# Side-chain substitutions in a minibinder against a PIN domain protein

The target was a PIN domain-containing protein, possibly represented here by a single domain. Its binding site comprised helices and adjoining loops, where hydrophobic side chains lay alongside several arginines.

Target sequence: MATLVDTNVLVDVAVRDPVWLGWSRAALTRAAAEQPLLINPVIYAEFSVRYDDIETVDQLLPQSDFHREGLPWAAAFAAGVAFGRYRRTGGARERVLPDFMIGAHAAIRGYSILTRDPKGYRTYFPMVPLITPETHP

Starting minibinder sequence: SKAERDLEAAEEAYRITLRIYLKYRESARRAGRNDPDTRNLLGVLADMVALEARGVERARRRVAQ

In silico complex, binder last:
Amino acid sequence: MATLVDTNVLVDVAVRDPVWLGWSRAALTRAAAEQPLLINPVIYAEFSVRYDDIETVDQLLPQSDFHREGLPWAAAFAAGVAFGRYRRTGGARERVLPDFMIGAHAAIRGYSILTRDPKGYRTYFPMVPLITPETHP
Amino acid sequence: SKAERDLEAAEEAYRITLRIYLKYRESARRAGRNDPDTRNLLGVLADMVALEARGVERARRRVAQ
């Protein structure tokens, strides 16, 4: 059992977000006390957009704090199915395939997700336990 | 109407996901696959089918009103 850490929580801490730093840092500390913290290549890629040096990203996401796991092929397929459903049923057009890959990874492996933005996960992967500001103030 | 278009979209999504699930289930059965990833994917696809079936049911009720 582990907790997948969504990109938005990692960014909050890295940039010292004036609104969310306090919550995101506390949530990371509490989750780490209970289960290993995990990131995957999709999360790493989304986080890396802000930086031009891989060593900087690795220093901000050290493997001693964040275990790294590849995206299972089963999760990639499940993400594609969920994304296809999202595209066919309409709605706001802000969701992109990476969000579905993160949700599917947690669903396939039985992980929780720590995130500030739970809406897509609740809609498309309701079996995935979420740690959010609403559920863990 | 919007309600009728929503129902059609929900029904199409349901049919597509159900077909994907049944096809994968049969393929896994024929291949004798029983590894954890196969079992987990079958479970996730089945959950998606169930979620979409409830969505169709809700959409049908909206059209009936």

All structures were predicted, and every verdict on binding came from computed assessment of their interfaces rather than from measurement.

The binder had 65 residues, so all higher residue numbers belong to the target. On its first helix, Ile16 lay against target Arg88, and Ile20 against Phe77 and Val81. Its second helix ran from a salt bridge between Asp37 and target Arg109, across the hydrophobic surface, to another between Glu52 and target Arg85.

## 1. Candidate T17M

T17M was predicted to be helpful and became the running best. On the first helix, Thr17 had only grazed target Val81, whereas methionine packed against both Val81 and Arg85. Its longer, flexible side chain probably reached nonpolar surface that threonine could not. Nearby, binder Met48 exchanged its contact with Ala78 for Ala82 and Arg85.

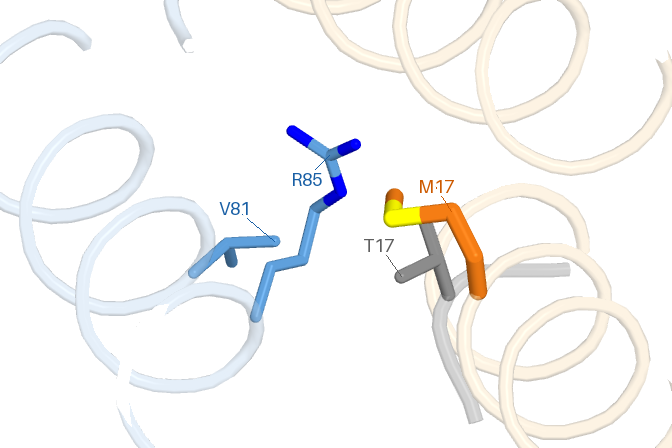
T17M is shown beside Val81 and Arg85, with the old side chain gray, the new one orange and target residues blue. Each close-up shows one of several predicted models, with close polar atoms joined by dashes; the text counts only contacts that most of the models share.

## 2. Candidate N40E and L51A

Together, N40E and L51A were predicted to be harmful. On the second helix, Glu40 still touched target Ile108 but lacked the hydrogen bond from Asn40 to its backbone. Ala51 lost the leucine's packing against Pro126 and scarcely reached Arg85. Either loss could have been responsible.

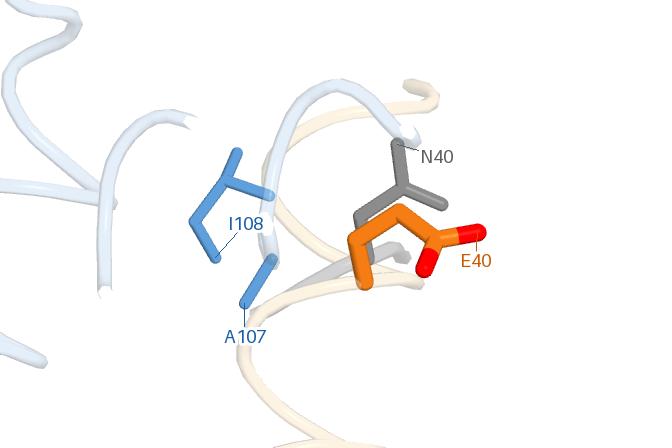
N40E is shown with target Ala107 and Ile108.

## 3. Candidate K23R and D37E

The prediction for K23R with D37E was harmful. Binder position 23 made no lasting target contact with either side chain. Glu37 kept the salt bridge to Arg109, packed against Ala74 and Ile108, and hydrogen-bonded to the Ala74 backbone. Further along the helix, however, Val44 changed partners, Met48 left Arg85 and Leu51 left Pro126, suggesting that the local gains disturbed packing elsewhere.

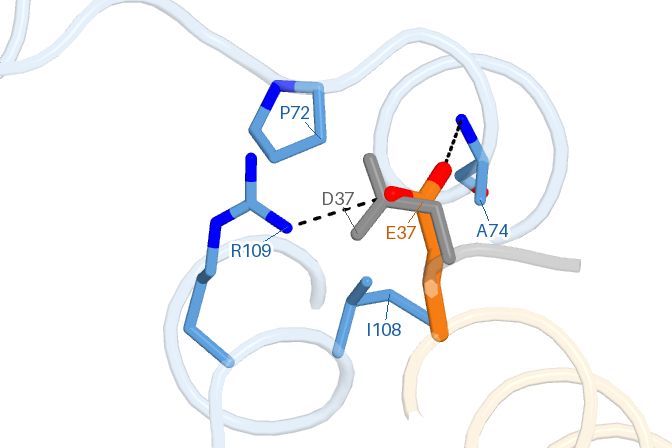
D37E is shown among target Pro72, Ala74, Ile108 and Arg109.

## 4. Candidate A13R and L51D

Combining A13R and L51D was predicted to be helpful, and both joined T17M in the running best. Arg13 rested against target Arg88, where alanine had made no steady contact. Asp51 traded the leucine's contact with Pro126 for a salt bridge to Arg85, against which binder Glu52 also packed again. A second carboxylate plausibly suited that positive charge, although this candidate did not separate the two substitutions.

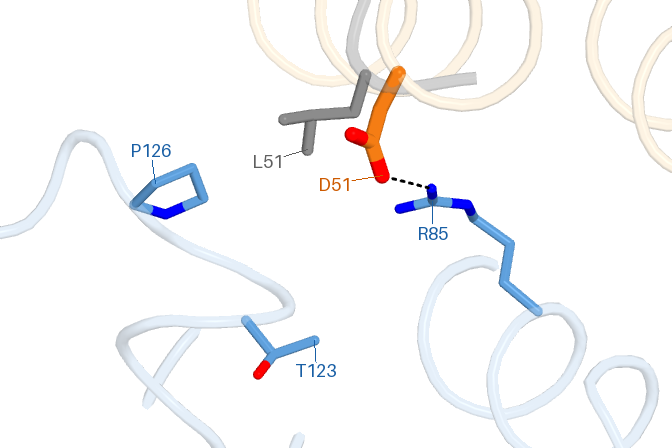
L51D is shown with target Arg85, Thr123 and Pro126.

## 5. Candidate D37E and M48W

D37E with M48W was predicted to be very harmful. Glu37 retained the Arg109 salt bridge. Trp48 kept the methionine's contacts with target Val81, Ala82 and Arg85, adding Ala78, Phe125 and a hydrogen bond to the Tyr124 backbone, while binder Glu52 stopped packing against Arg85. These contacts did not readily explain so large a penalty, though the rigid indole may have crowded the interface.

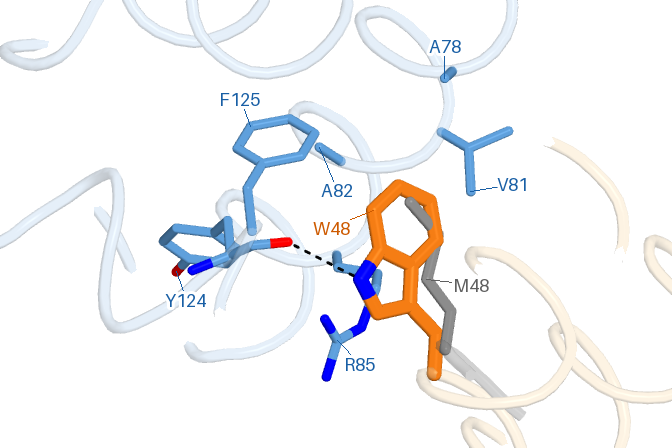
M48W is shown among target Ala78, Val81, Ala82, Arg85, Tyr124 and Phe125.

## 6. Candidate R13E and E52F

A strongly harmful effect was predicted for R13E with E52F. Glu13 kept the contact with target Arg88, added a salt bridge to it and reached Thr89. Phe52 still lay against Arg85 but could not pair with its charge, and binder Met17 and Met48 both lost that residue. The disruption around Arg85 apparently outweighed any gain at Arg88.

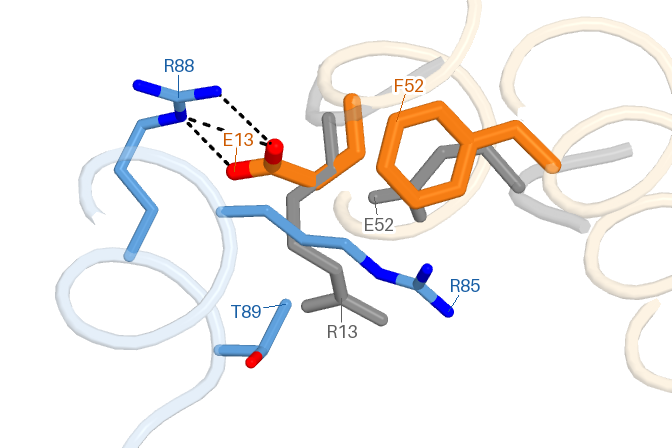
R13E and E52F are shown with target Arg85, Arg88 and Thr89.

## 7. Candidate L45M and M48R

L45M and M48R were jointly predicted to be very harmful. Leu45 had covered target Phe77 and Val81, next to the patch held by Met48. The candidate could not be placed reliably, so its contacts were unknown. Arginine at position 48 may have been costly because it would bring a positive charge onto nonpolar surface beside Arg85.

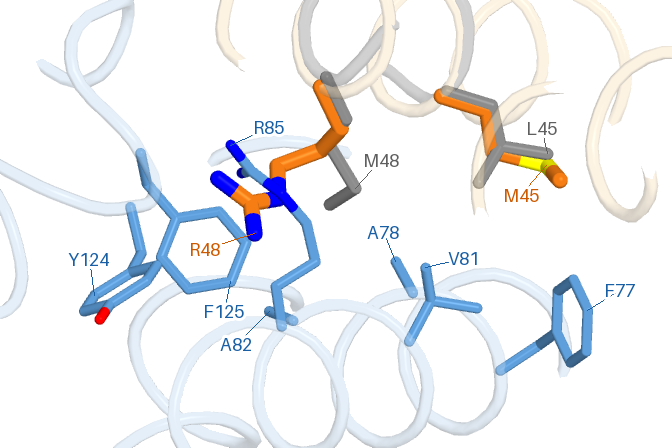
M48R and L45M are laid onto the earlier design's pose, near target Phe77, Val81, Ala82 and Arg85.

## 8. Candidate N40V and L45W

Pairing N40V with L45W was severely harmful in the prediction. No dependable binding arrangement emerged. Valine's side chain could not supply the hydrogen bond that Asn40 made to target Ile108, and tryptophan may have been too large for the leucine's place on Phe77 and Val81.

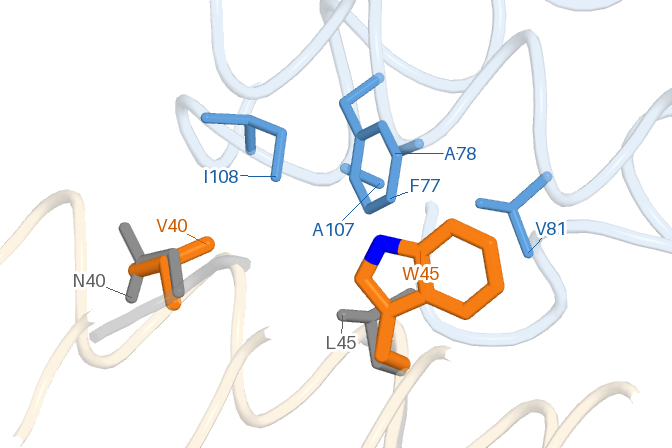
L45W and N40V are superimposed on the earlier design's pose, beside target Phe77, Val81 and Ile108.

## 9. Candidate D51V

On its own, D51V was predicted to be harmful. Valine merely brushed target Arg85, with which aspartate had formed a salt bridge, and binder Glu52 lost its packing there too. This single substitution supported the inference that the negative charge at position 51 contributed in its own right.

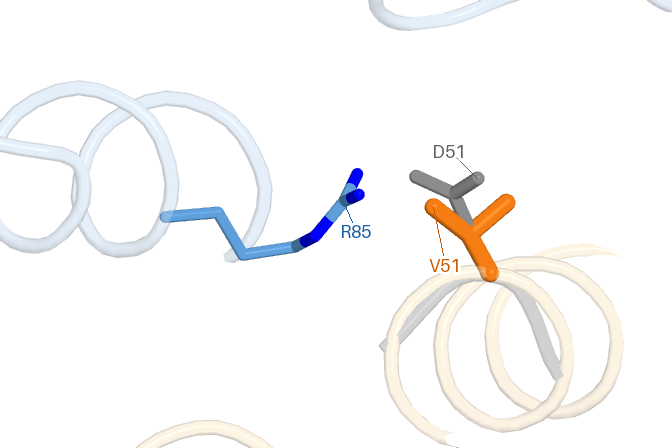
D51V is shown beside target Arg85.

## 10. Candidate M48L

The substitution M48L was predicted to be very harmful. Of the methionine's target partners, Val81, Ala82 and Arg85, leucine kept only Ala82, and the salt bridge from binder Asp51 to Arg85 also disappeared. Hydrophobicity alone therefore seemed insufficient, as the branched leucine probably lacked methionine's reach and flexibility.

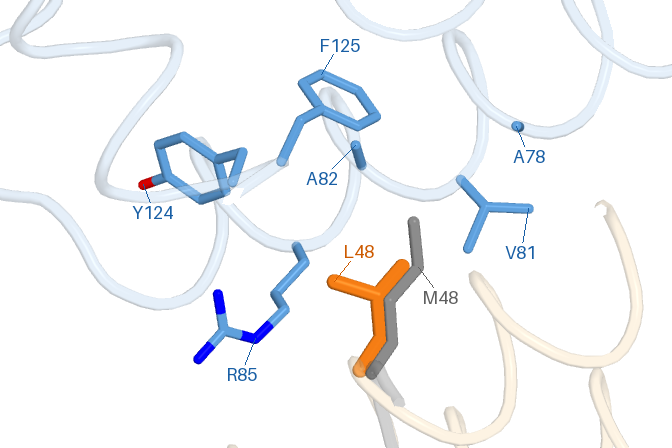
M48L is shown with target residues including Val81, Ala82 and Arg85.

## 11. Candidate K23R and D47W

A helpful effect was predicted for K23R with D47W, and both were carried into the running best. Arg23, like the lysine, made no steady target contact. Asp47 had touched only Met127, whereas tryptophan spread across Tyr124, Pro126 and Met127, and binder Asp51 gained packing against Arg85. The broad ring on this largely nonpolar surface was the likelier cause, although it was not tested alone.

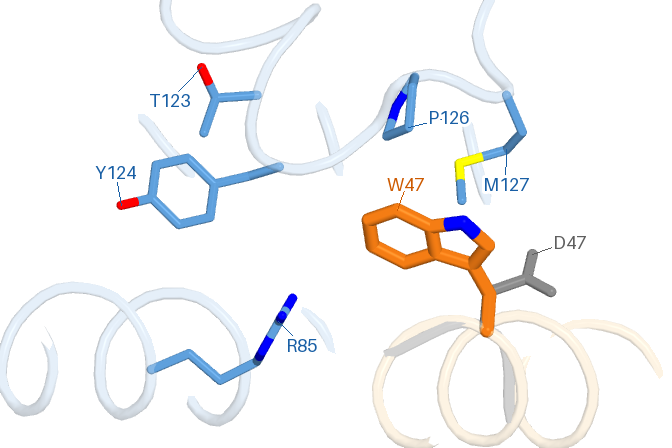
D47W is shown with target Arg85, Thr123, Tyr124, Pro126 and Met127.

## 12. Candidate M48Y and E52Q

M48Y together with E52Q was predicted to be strongly harmful. Tyr48 preserved the methionine's contacts and hydrogen-bonded to the backbone of target Tyr124, but neutral Gln52 lost the salt bridge and hardly met Arg85. Binder Ile20, Leu45 and Trp47 also lost Val81, Phe77 and Met127, respectively. Both the missing charge and displacement by the ring could have contributed.

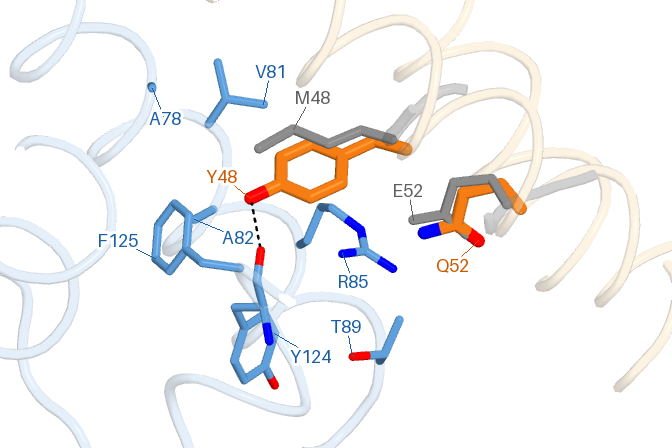
M48Y and E52Q are shown near target Val81, Ala82, Arg85 and Tyr124.

## 13. Candidate I16H and M48V

For I16H with M48V, the predicted effect was very harmful. His16 made only glancing contact with target Arg88, where isoleucine had packed, and Val48 retained Arg85 but not Val81 or Ala82. Binder Ile20 also left Val81, while Asp51 and Glu52 no longer packed against Arg85. Valine was probably too short, although histidine may have shared the cost.

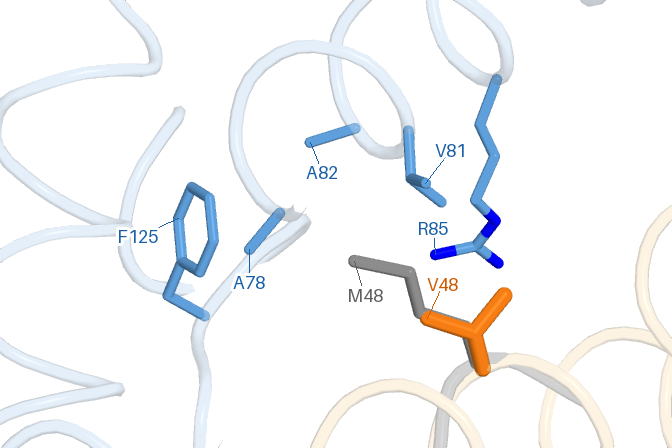
M48V is shown among target Ala78, Val81, Ala82, Arg85 and Phe125.

## 14. Candidate I20Y and W47V

I20Y and W47V were predicted to be harmful in combination. Tyr20 kept the isoleucine's contacts with target Phe77 and Val81, though binder Leu45 lost Phe77. Val47 held Met127 but gave up Tyr124 and Pro126, consistent with a small side chain leaving that surface uncovered.

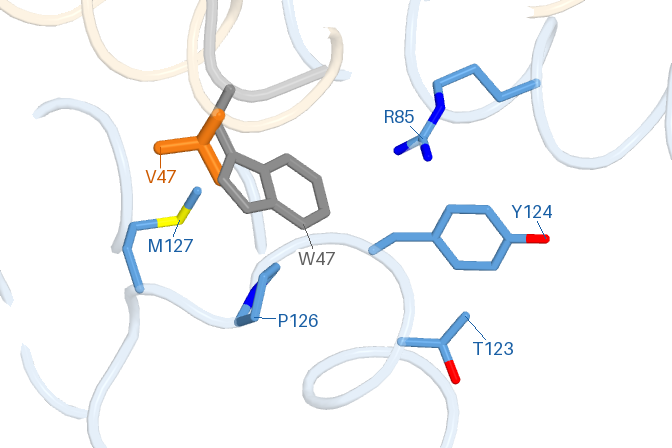
W47V is shown near target Tyr124, Pro126 and Met127.

## 15. Candidate I16Y and W47D

Introducing I16Y with W47D was predicted to be very harmful. Tyr16 lay against target Arg88 as isoleucine had, but binder Arg13 lost its contact there. The return to aspartate at position 47 left only the contact with Met127. Weaker packing at two separate patches may have accounted for the size of the effect.

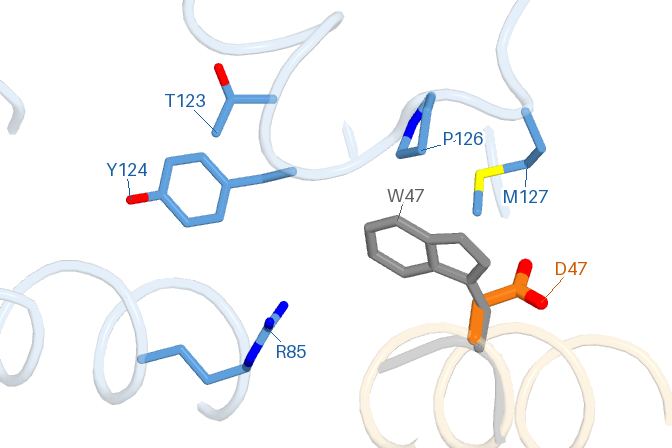
W47D is shown beside target Tyr124, Pro126 and Met127.

## 16. Candidate N40H and E52P

The prediction marked N40H with E52P as severely harmful. The binder's position was too uncertain for contacts to be assigned. The substitutions replaced both the asparagine bonded to target Ile108 and the glutamate paired with Arg85. Proline, which lacks a backbone amide hydrogen, may also have distorted the second helix.

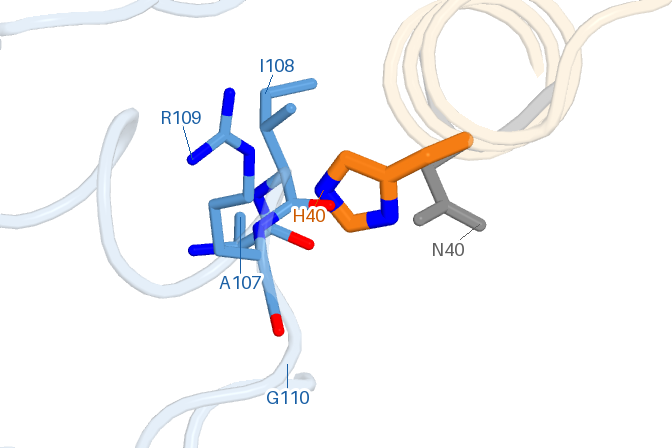
N40H is laid onto the earlier design's pose, with target Ala107, Ile108, Arg109 and Gly110.

## 17. Candidate N40Y and M48S

N40Y with M48S was predicted to be very harmful, and again no trustworthy complex was obtained. Tyrosine was unlikely to reproduce the compact hydrogen bond from Asn40 to target Ile108, while serine was presumably too small and polar to replace methionine against Val81 and Ala82.

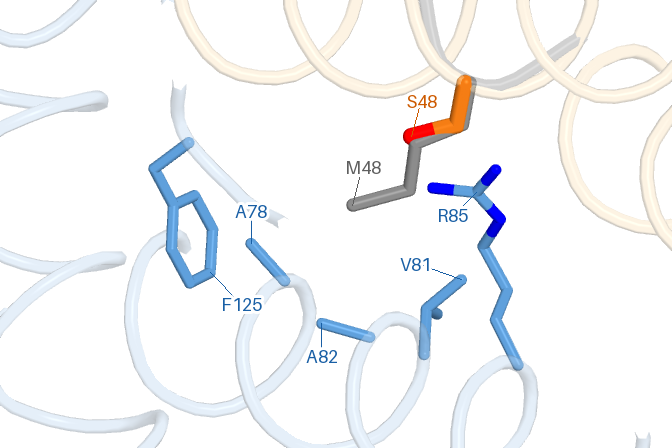
M48S is superimposed on the earlier design's pose, near target Val81, Ala82 and Arg85.

## 18. Candidate M48D

Made alone, M48D was predicted to be harmful. Asp48 stayed against target Arg85 and formed a salt bridge with it, but lost Val81 and Ala82, and binder Ile20 also lost Val81. The charge pair may have partly offset the missing nonpolar packing, which would explain a milder penalty than that of leucine.

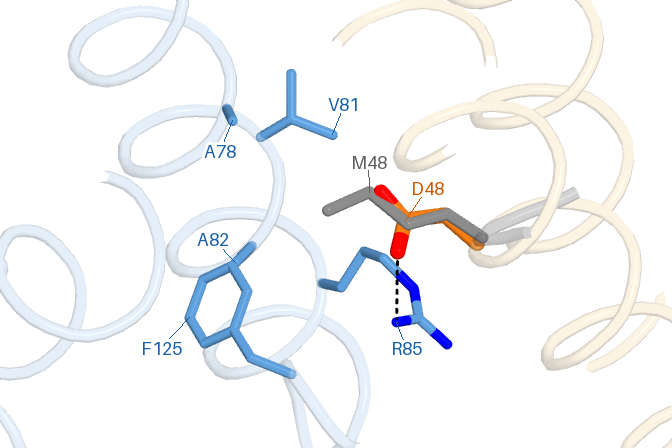
M48D is shown among target Ala78, Val81, Ala82, Arg85 and Phe125.

## 19. Candidate R13Q and L45Y

A strongly harmful outcome was predicted for R13Q with L45Y. Gln13 kept target Arg88 and hydrogen-bonded to it, but lacked the contact that Arg13 now made with Thr89. Tyr45 met Ala78 instead of Phe77 and Val81, while binder Ile16, Met17 and Ile20 lost Arg88, Arg85 and Phe77, respectively. The larger ring may have pushed the first helix away.

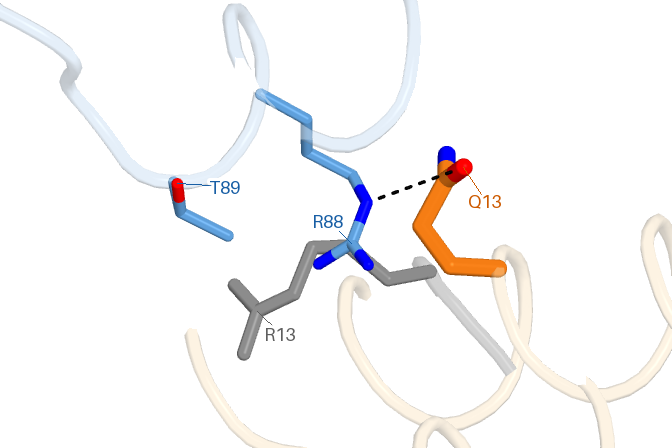
R13Q is shown with target Arg88 and Thr89.

## The final design and the target's preferences

Candidate 11 was the best overall, carrying A13R, T17M, K23R, D47W and L51D. Its interface was modelled with confidence, and it was predicted to be far better than the starting design.

Final sequence: SKAERDLEAAEERYRIMLRIYLRYRESARRAGRNDPDTRNLLGVLAWMVADEARGVERARRRVAQ

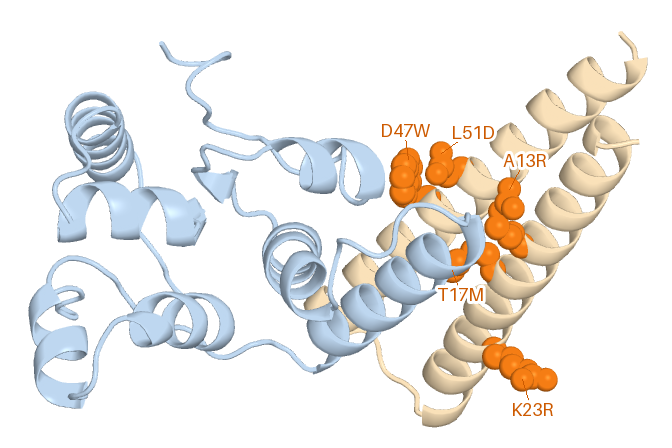
The final complex is shown with the target pale blue, the binder pale orange and side chains that differ from the start as orange spheres.

The predictions favored a closely fitted aliphatic centre, with binder Met17, Ile20, Leu41, Leu45 and Met48 covering the target helix around Phe77 and Val81. Methionine was preferred at position 48, where leucine and aspartate were each harmful alone. Around this centre, they favored acidic residues at 51 and 52 facing Arg85, and a broad aromatic residue at 47 over Tyr124, Pro126 and Met127. The best design also had Asn40 bonded to the Ile108 backbone, Asp37 paired with Arg109, and Arg13 and Ile16 against Arg88. Only positions 17, 48 and 51 were varied singly, and Leu41 was never varied, so the other preferences were less certain.

The predictions disfavored aromatic rings at 45 or 48, short, branched or charged replacements for Met48, and loss of the hydrogen bond at 40 or of either charge beside Arg85. They favored added contacts chiefly when the central packing and the salt bridges to Arg85 were preserved.